The starting design is a 75-residue helical minibinder that lies across a Roadblock/LAMTOR2 domain-containing protein from a Thermoplasmatota archaeon, resting on both strands and helices.

The target sequence, possibly one domain of the full protein: MEAIALTSKNGVPIASYMEREEENESFSTLSATIFGASEVIFSGFEKKNPNLVMGDSDDTVLLIRELGTNAVLSMLGDAEHKEELIDKIDEMVSEIDILQKASEIKEVLKK

The starting binder sequence: HMTPKETALAEGRRFLRDNPDLPPMARRGVENGIARVDGIPDDDPEQAAELADAIESLRLAVQFTAVFMRPVRRQ

Co-folded model of the target and the binder:
């Protein structure tokens, strides 16, 4: 896996992990922009918001998933592992959603 | 009786203390979130929306790091 990043939908990097750290801001911001453009396309055809945007080449896959209402999770990796990466990004989104819901319940139970 | 800003900072700082072995880039992500929240005053109405965004971002940074660093031994 070459890169993973969590970015707000307005393009502000939140967290990331990649060997080429100098690419972090560019990868994060462009990933959010790609997802935002797809949202506009789906909205223009009166369709539900996209869940996953994928760029696929002979050797590389880019995966961008919506995370909650305000963020995107992006991965760049080897196309040879495409299905594994799709499963991983789905699992990460699910786990982060669970952690956010648990935090919300804790706040409601607090006086 | 902690404010949302103080609560978020405490949670982020506790996460870093509880996870001393984070890879540097993962640690920096949480540290950057802490610094952003810490740098926004909680008594300025003109910055209230930015502070709320920074708090949410810090919580997400912690949650992301916890999930990413946990899954398998290969990472």
């Amino acid at each position: 896996m070459e890169a993973i990043a969590l970015t707000s939908k307005n393009g502000v990097p939140i967290a990331s992990y990649m060997e080429r750290e100098e690419e972090n801001e560019s990868f994060s911001t462009l990933s959010a922009t790609i997802f935002g453009a797809s949202e506009v396309i789906f909205s223009g055809f009166e369709k539900k918001n996209p869940n996953l945007v994928m760029g696929d080449s002979d050797d590389t896959v880019l995966l961008i998933r919506e995370l909650g209402t305000n963020a995107v999770l992006s991965m760049l990796g080897d196309a040879e592992h495409k299905e594994e990466l799709i499963d991983k990004i789905d699992e990460m989104v699910s786990e982060i959603d669970i952690l956010q819901k648990a935090s919300e319940i804790k706040e409601v139970l607090k006086k | 009786h902690m404010t949302p800003k103080e609560t978020a900072l405490a949670e982020g700082r506790r996460f870093l203390r509880d996870n001393p072995d984070l890879p540097p880039m993962a640690r920096r992500g949480v540290e950057n979130g802490i610094a952003r929240v810490d740098g926004i005053p909680d008594d300025d109405p003109e910055q209230a929306a930015e502070l709320a965004d920074a708090i949410e971002s810090l919580r997400l940074a912690v949650q992301f790091t916890a999930v990413f660093m946990r899954p398998v031994r290969r990472q």

All structures and binding outcomes here are computational estimates, and none has been measured.

The binder's third helix supplies the hydrophobic center of the interface. Its F64 sits among target I4, L6, A15, L73, M92 and I96, and its F68 lies against target M1, I4, Y17 and M92. Binder L60 meets target I14 and Q100, while binder Q63 and V67 follow the target helix running from M92 to Q100. In a second patch, binder P23 and M25 lean on the target strand around Y17, and binder R28 forms a salt bridge with target E21. Each mutant is compared with the reference, meaning the best design so far, which is initially this one.

Changing M to Q at position 25 appears to improve predicted binding to the target. In the binder's second helix, the methionine rests against target S16, Y17, M18, E21 and N24. Glutamine keeps all of these except N24 and adds hydrogen bonds to E21 and to the backbone of Y17 and M18. Exposed backbone groups need polar partners, and an amide can both donate and accept hydrogen bonds, which probably explains the gain. Binder R59 also picks up a salt bridge with target E107. This mutant becomes the reference.

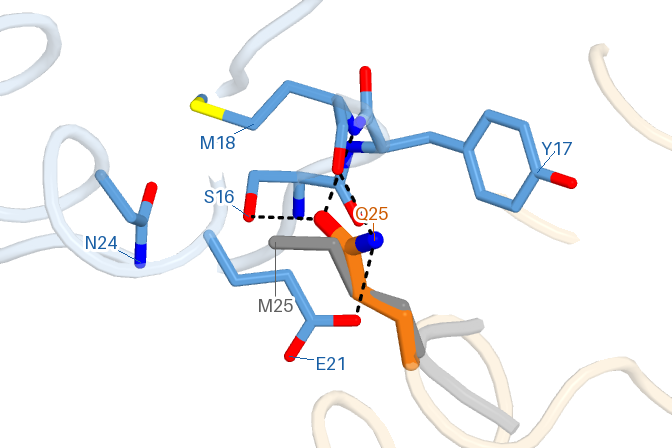
M to Q at binder position 25 beside target S16, Y17, M18, E21 and N24, with the old side chain in gray, the new one in orange and target residues in blue. In every panel, a dashed line is a polar contact in that particular model; the text follows the consensus of the predictions, so the two can differ.

In this model, T to V at position 7 together with Q to M at position 25 appears to leave the binder worse at binding the target. T7, in the binder's first helix, only grazes target K110, and valine makes no lasting contact. Restoring methionine gives up the hydrogen bonds at position 25. That is the likelier cause, since the previous comparison isolates this position, though the valine may contribute. Neither edit is kept.

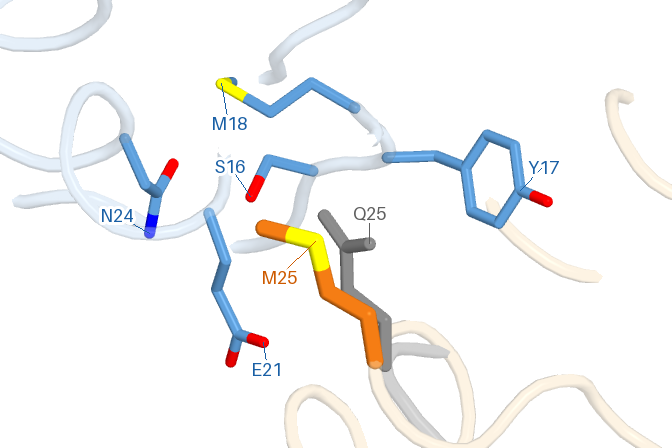
Q to M at binder position 25, with target S16, Y17, M18, E21 and N24.

Following R to Y at position 28, the binder is expected to bind about as tightly as the reference. The arginine, in the second helix, pairs with target E21, whereas tyrosine finds no stable partner. Binder Q25 also loses its contact with target S16 and its hydrogen bond to Y17. The salt bridge thus seems dispensable, perhaps because water competes well for surface charges. With nothing gained, R28 stays.

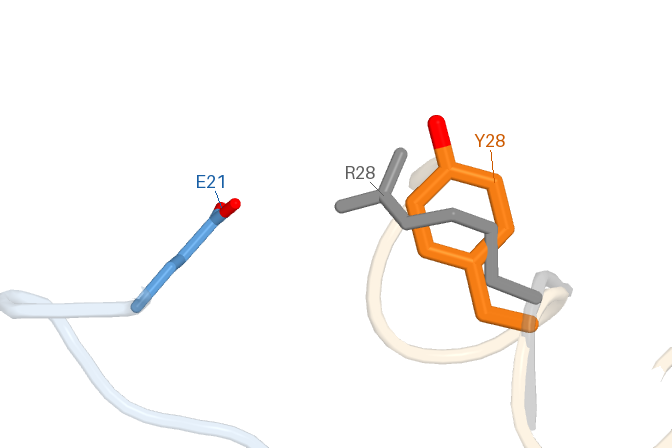
R to Y at binder position 28, with target E21.

Consider E to L at position 56, which is predicted to worsen binding greatly. This third-helix glutamate just brushes target N70, and leucine just brushes N70 and Q100. Several contacts shift elsewhere, including loss of the bridge from binder R59 to target E107. Leucine may be a poor match for these polar surroundings, but such faint contacts do not explain so large a drop. E56 is retained.

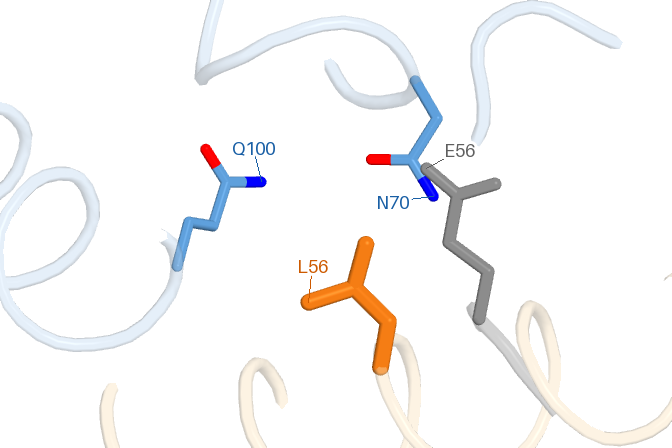
E to L at binder position 56, with target N70 and Q100.

Carrying A to E at position 61, the binder is severely impaired in predicted binding relative to the reference. The alanine, on the third helix, lightly touches target L6, I14 and A15. Glutamate presses against A15, and the neighboring patch rearranges, with binder P23 leaving target Y17 and binder Q25 moving a hydrogen bond from Y17 to S16. A longer, charged side chain plausibly fits badly against this nonpolar strand surface. The reference keeps alanine.

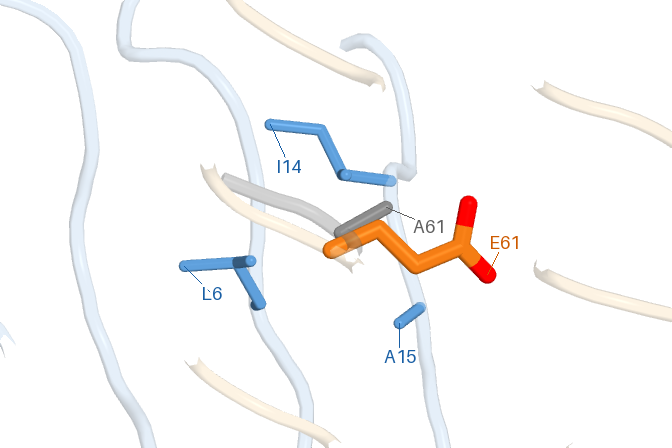
A to E at binder position 61, with target L6, I14 and A15.

Combining Q to R at position 25 with Q to K at position 63 appears to impair modelled binding severely. In the reference, Q25 hydrogen-bonds to the target backbone and Q63 lies against target L99 and Q100. The mutant cannot be placed reliably on the target, so there are no new contacts to read. Both edits replace a neutral amide with a long cation, and either could be responsible. Both are dropped.

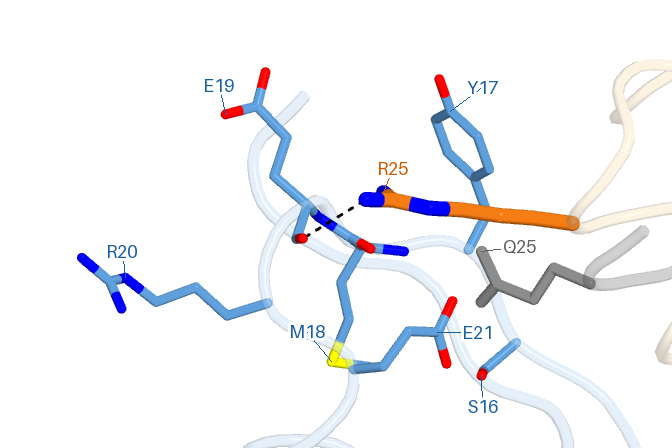
Q to R at binder position 25, with target S16, Y17, M18, E19, R20 and E21.

In this model, Q to S at position 25 with L to D at position 60 appears to leave the binder far worse at binding. Again no trustworthy bound arrangement emerges. Serine may be too short to reach glutamine's partners, and aspartate puts a charge where leucine lies against target Q100, near the hydrophobic center. These possibilities cannot be separated, and the reference stands.

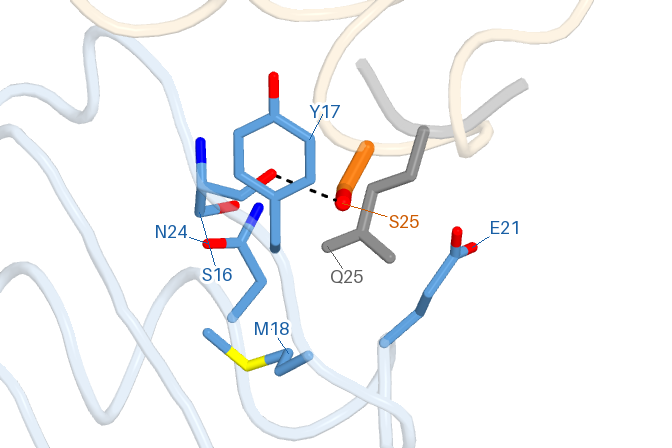
Q to S at binder position 25, with target S16, Y17, M18, E21 and N24.

Following A to I at position 61, the binder is expected to bind much less tightly. Isoleucine might seem a natural partner for target L6, I14 and A15, yet the position of the binder becomes uncertain. Since both a charged and a hydrophobic replacement fare badly, the common problem is probably size. Alanine's light contact may mean that the helix already sits as close as it can, and A61 remains.

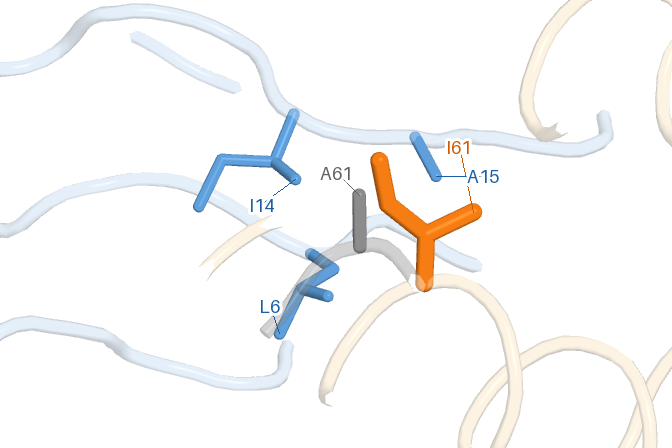
A to I at binder position 61, with target L6, I14 and A15.

Consider P to E at position 23 alongside A to E at position 61, a pairing computed to weaken binding greatly. The proline, in a binder loop, rests on target Y17, and its replacement makes no consistent contact. Binder E61 again meets target A15, while binder Q25 trades its backbone hydrogen bonds to target Y17 and M18 for one to S16. The edit at 61 is very costly alone, so this mutant says little about position 23. Neither edit goes forward.

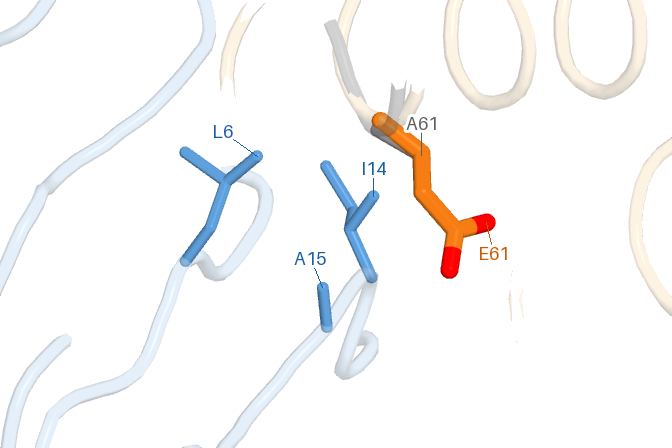
A to E at binder position 61, with target L6, I14 and A15.

Carrying Q to F at position 63 and P to M at position 71, the binder is improved in predicted binding over the reference. Both sit on the third helix. Phenylalanine keeps glutamine's contacts with target L99 and Q100 and extends to S103. Methionine reaches target K88 and M92, where proline has no lasting contact, and binder R74 gains a salt bridge with target E91. A few contacts lapse, including the hydrogen bond from binder Q25 to target Y17. Broader nonpolar coverage may help, as may removing a proline from a helix, but neither edit can be credited alone. This mutant becomes the reference.

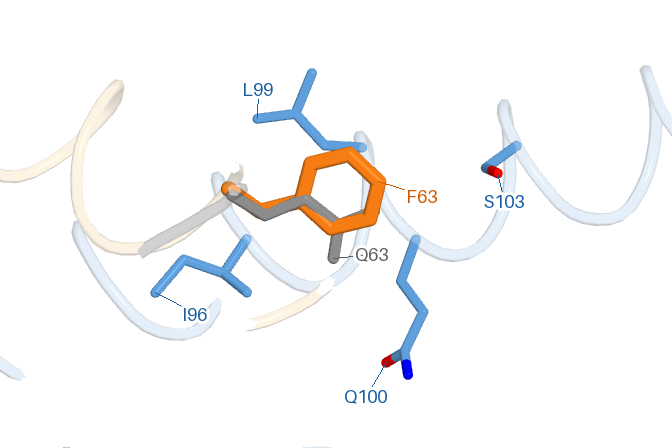
Q to F at binder position 63, with target I96, L99, Q100 and S103.

Changing E to K at position 56 and M to P at position 71 appears to impair predicted binding. The glutamate here skims target Q100, and lysine skims T69, N70 and Q100. The returning proline loses the contacts with target K88 and M92, and the bridge from binder R74 to target E91 disappears. This fits a useful role for M71, although the charge reversal at 56 could also account for the decline. The reference is unchanged.

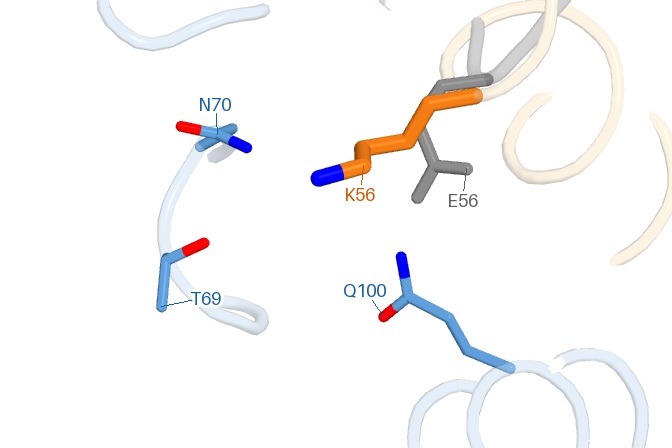
E to K at binder position 56, with target T69, N70 and Q100.

In this model, F to P at position 64 appears to leave the binder much worse at binding. The phenylalanine fills a pocket lined by target I4, L6, A15, S16, L73, M92 and I96, and with proline no dependable complex is predicted. Proline cannot fill that space and lacks the backbone NH that a helix uses for hydrogen bonding, so lost packing and a distorted helix may both matter. F64 stays.

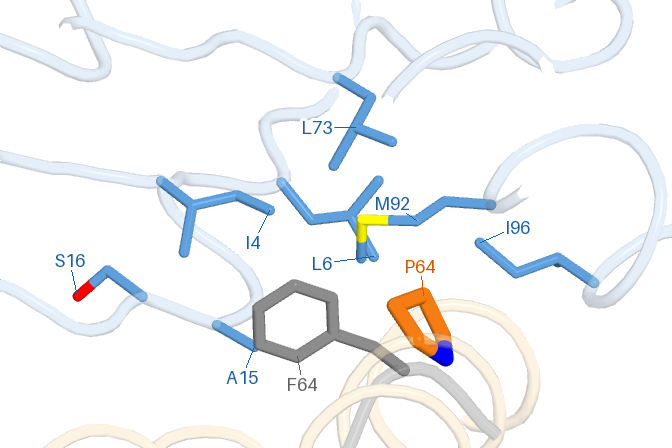
F to P at binder position 64, with target I4, L6, A15, S16, L73, M92 and I96.

Following V to R at position 67, the binder is expected to bind far less tightly. Valine, on the third helix, nestles against target M92, E95 and I96. Arginine forms salt bridges with E91 and E95 but loses I96, while binder L60 loses target I14 and binder F63 loses target S103. The new charge pairs apparently cannot make up for a disturbed fit, and the edit is discarded.

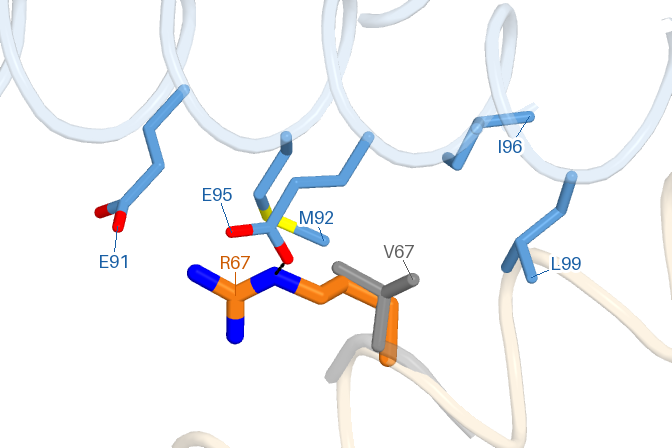
V to R at binder position 67, with target E91, M92, E95, I96 and L99.

Consider F to Y at position 63, which is predicted to leave binding about the same. Both rings lie against target L99 and Q100, and tyrosine turns the contact with S103 into a hydrogen bond. That bond may only repay the cost of taking the hydroxyl away from water. The site accepts either ring, and F63 is retained.

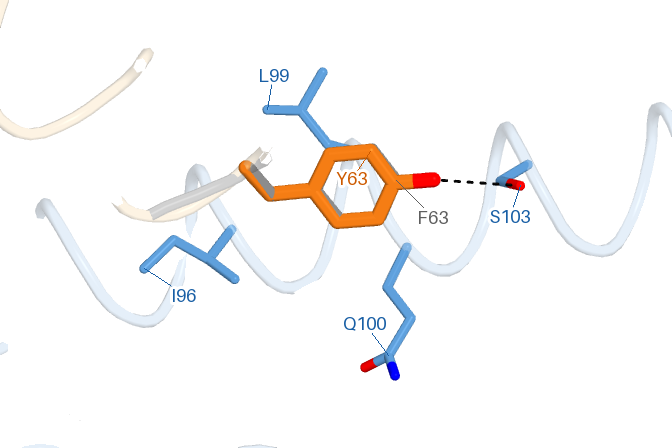
F to Y at binder position 63, with target I96, L99, Q100 and S103.

Carrying V to L at position 67, the binder is greatly impaired in computed binding relative to the reference. Leucine keeps target E95 and I96 but loses M92, while binder F64 loses target I96 and binder L60 loses target I14. Although leucine is only one carbon larger, it branches farther from the backbone. Taken with arginine, this suggests a site shaped for a compact side chain, where longer ones unsettle the neighbors. V67 stays.

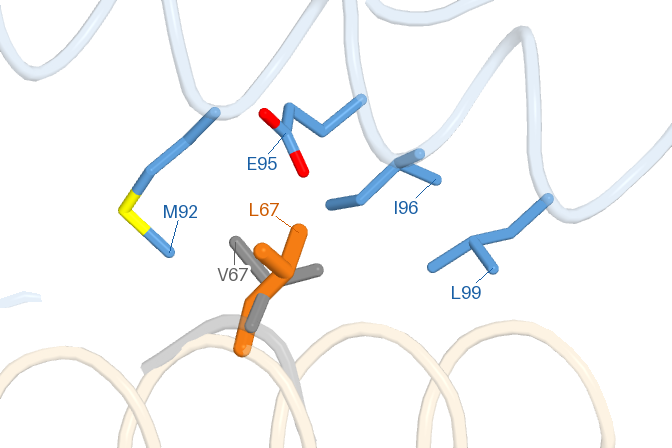
V to L at binder position 67, with target M92, E95, I96 and L99.

Changing A to L at position 26 appears to improve predicted binding. This second-helix alanine makes only glancing contact with target S16 and Y17, whereas leucine settles against Y17. Binder F68 regains target M1, and binder Q25 stops packing against target M18 but keeps its hydrogen bond there. Unlike position 61, this site seems to have spare room, letting a larger nonpolar group cover the tyrosine. This mutant becomes the reference.

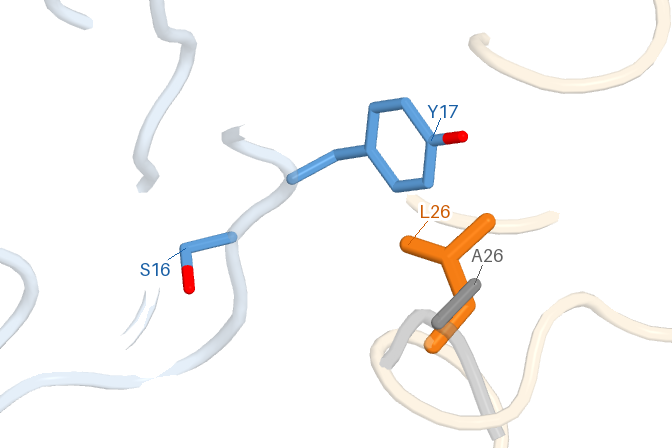
A to L at binder position 26, with target S16 and Y17.

The best design overall carries M to Q at position 25, A to L at position 26, Q to F at position 63 and P to M at position 71. Its interface is modelled with confidence, and it is predicted to bind far better than the start.

Its sequence: HMTPKETALAEGRRFLRDNPDLPPQLRRGVENGIARVDGIPDDDPEQAAELADAIESLRLAVFFTAVFMRMVRRQ

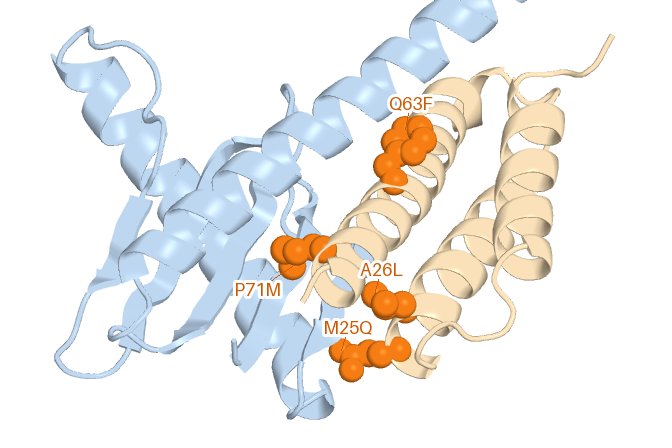
The whole final complex, with the target in pale blue, the binder in pale orange and the side chains that differ from the start as orange spheres.

For this target, the predictions favor a closely fitted hydrophobic helix. Binder F64 fills the pocket between the target's strands and its M92 and I96, supported by binder L60 and F68, whose individual contributions remain untested. Position 61 favors a small alanine and position 67 a compact valine. An aromatic ring at 63, either F or Y, and methionine at 71 are favored together for extending contact along the target helix. At the strand around target Y17, the predictions favor glutamine at binder position 25 for hydrogen bonding to the backbone and E21, with leucine at 26 covering the tyrosine.

The predictions argue against larger side chains at binder positions 61 and 67, even hydrophobic ones, against proline at 64, and against leucine in place of E56. They also give little reason to pursue polar contacts at the expense of fit, since the salt bridge from binder R28 is expendable and those from an arginine at 67 accompany a large loss in modelled binding.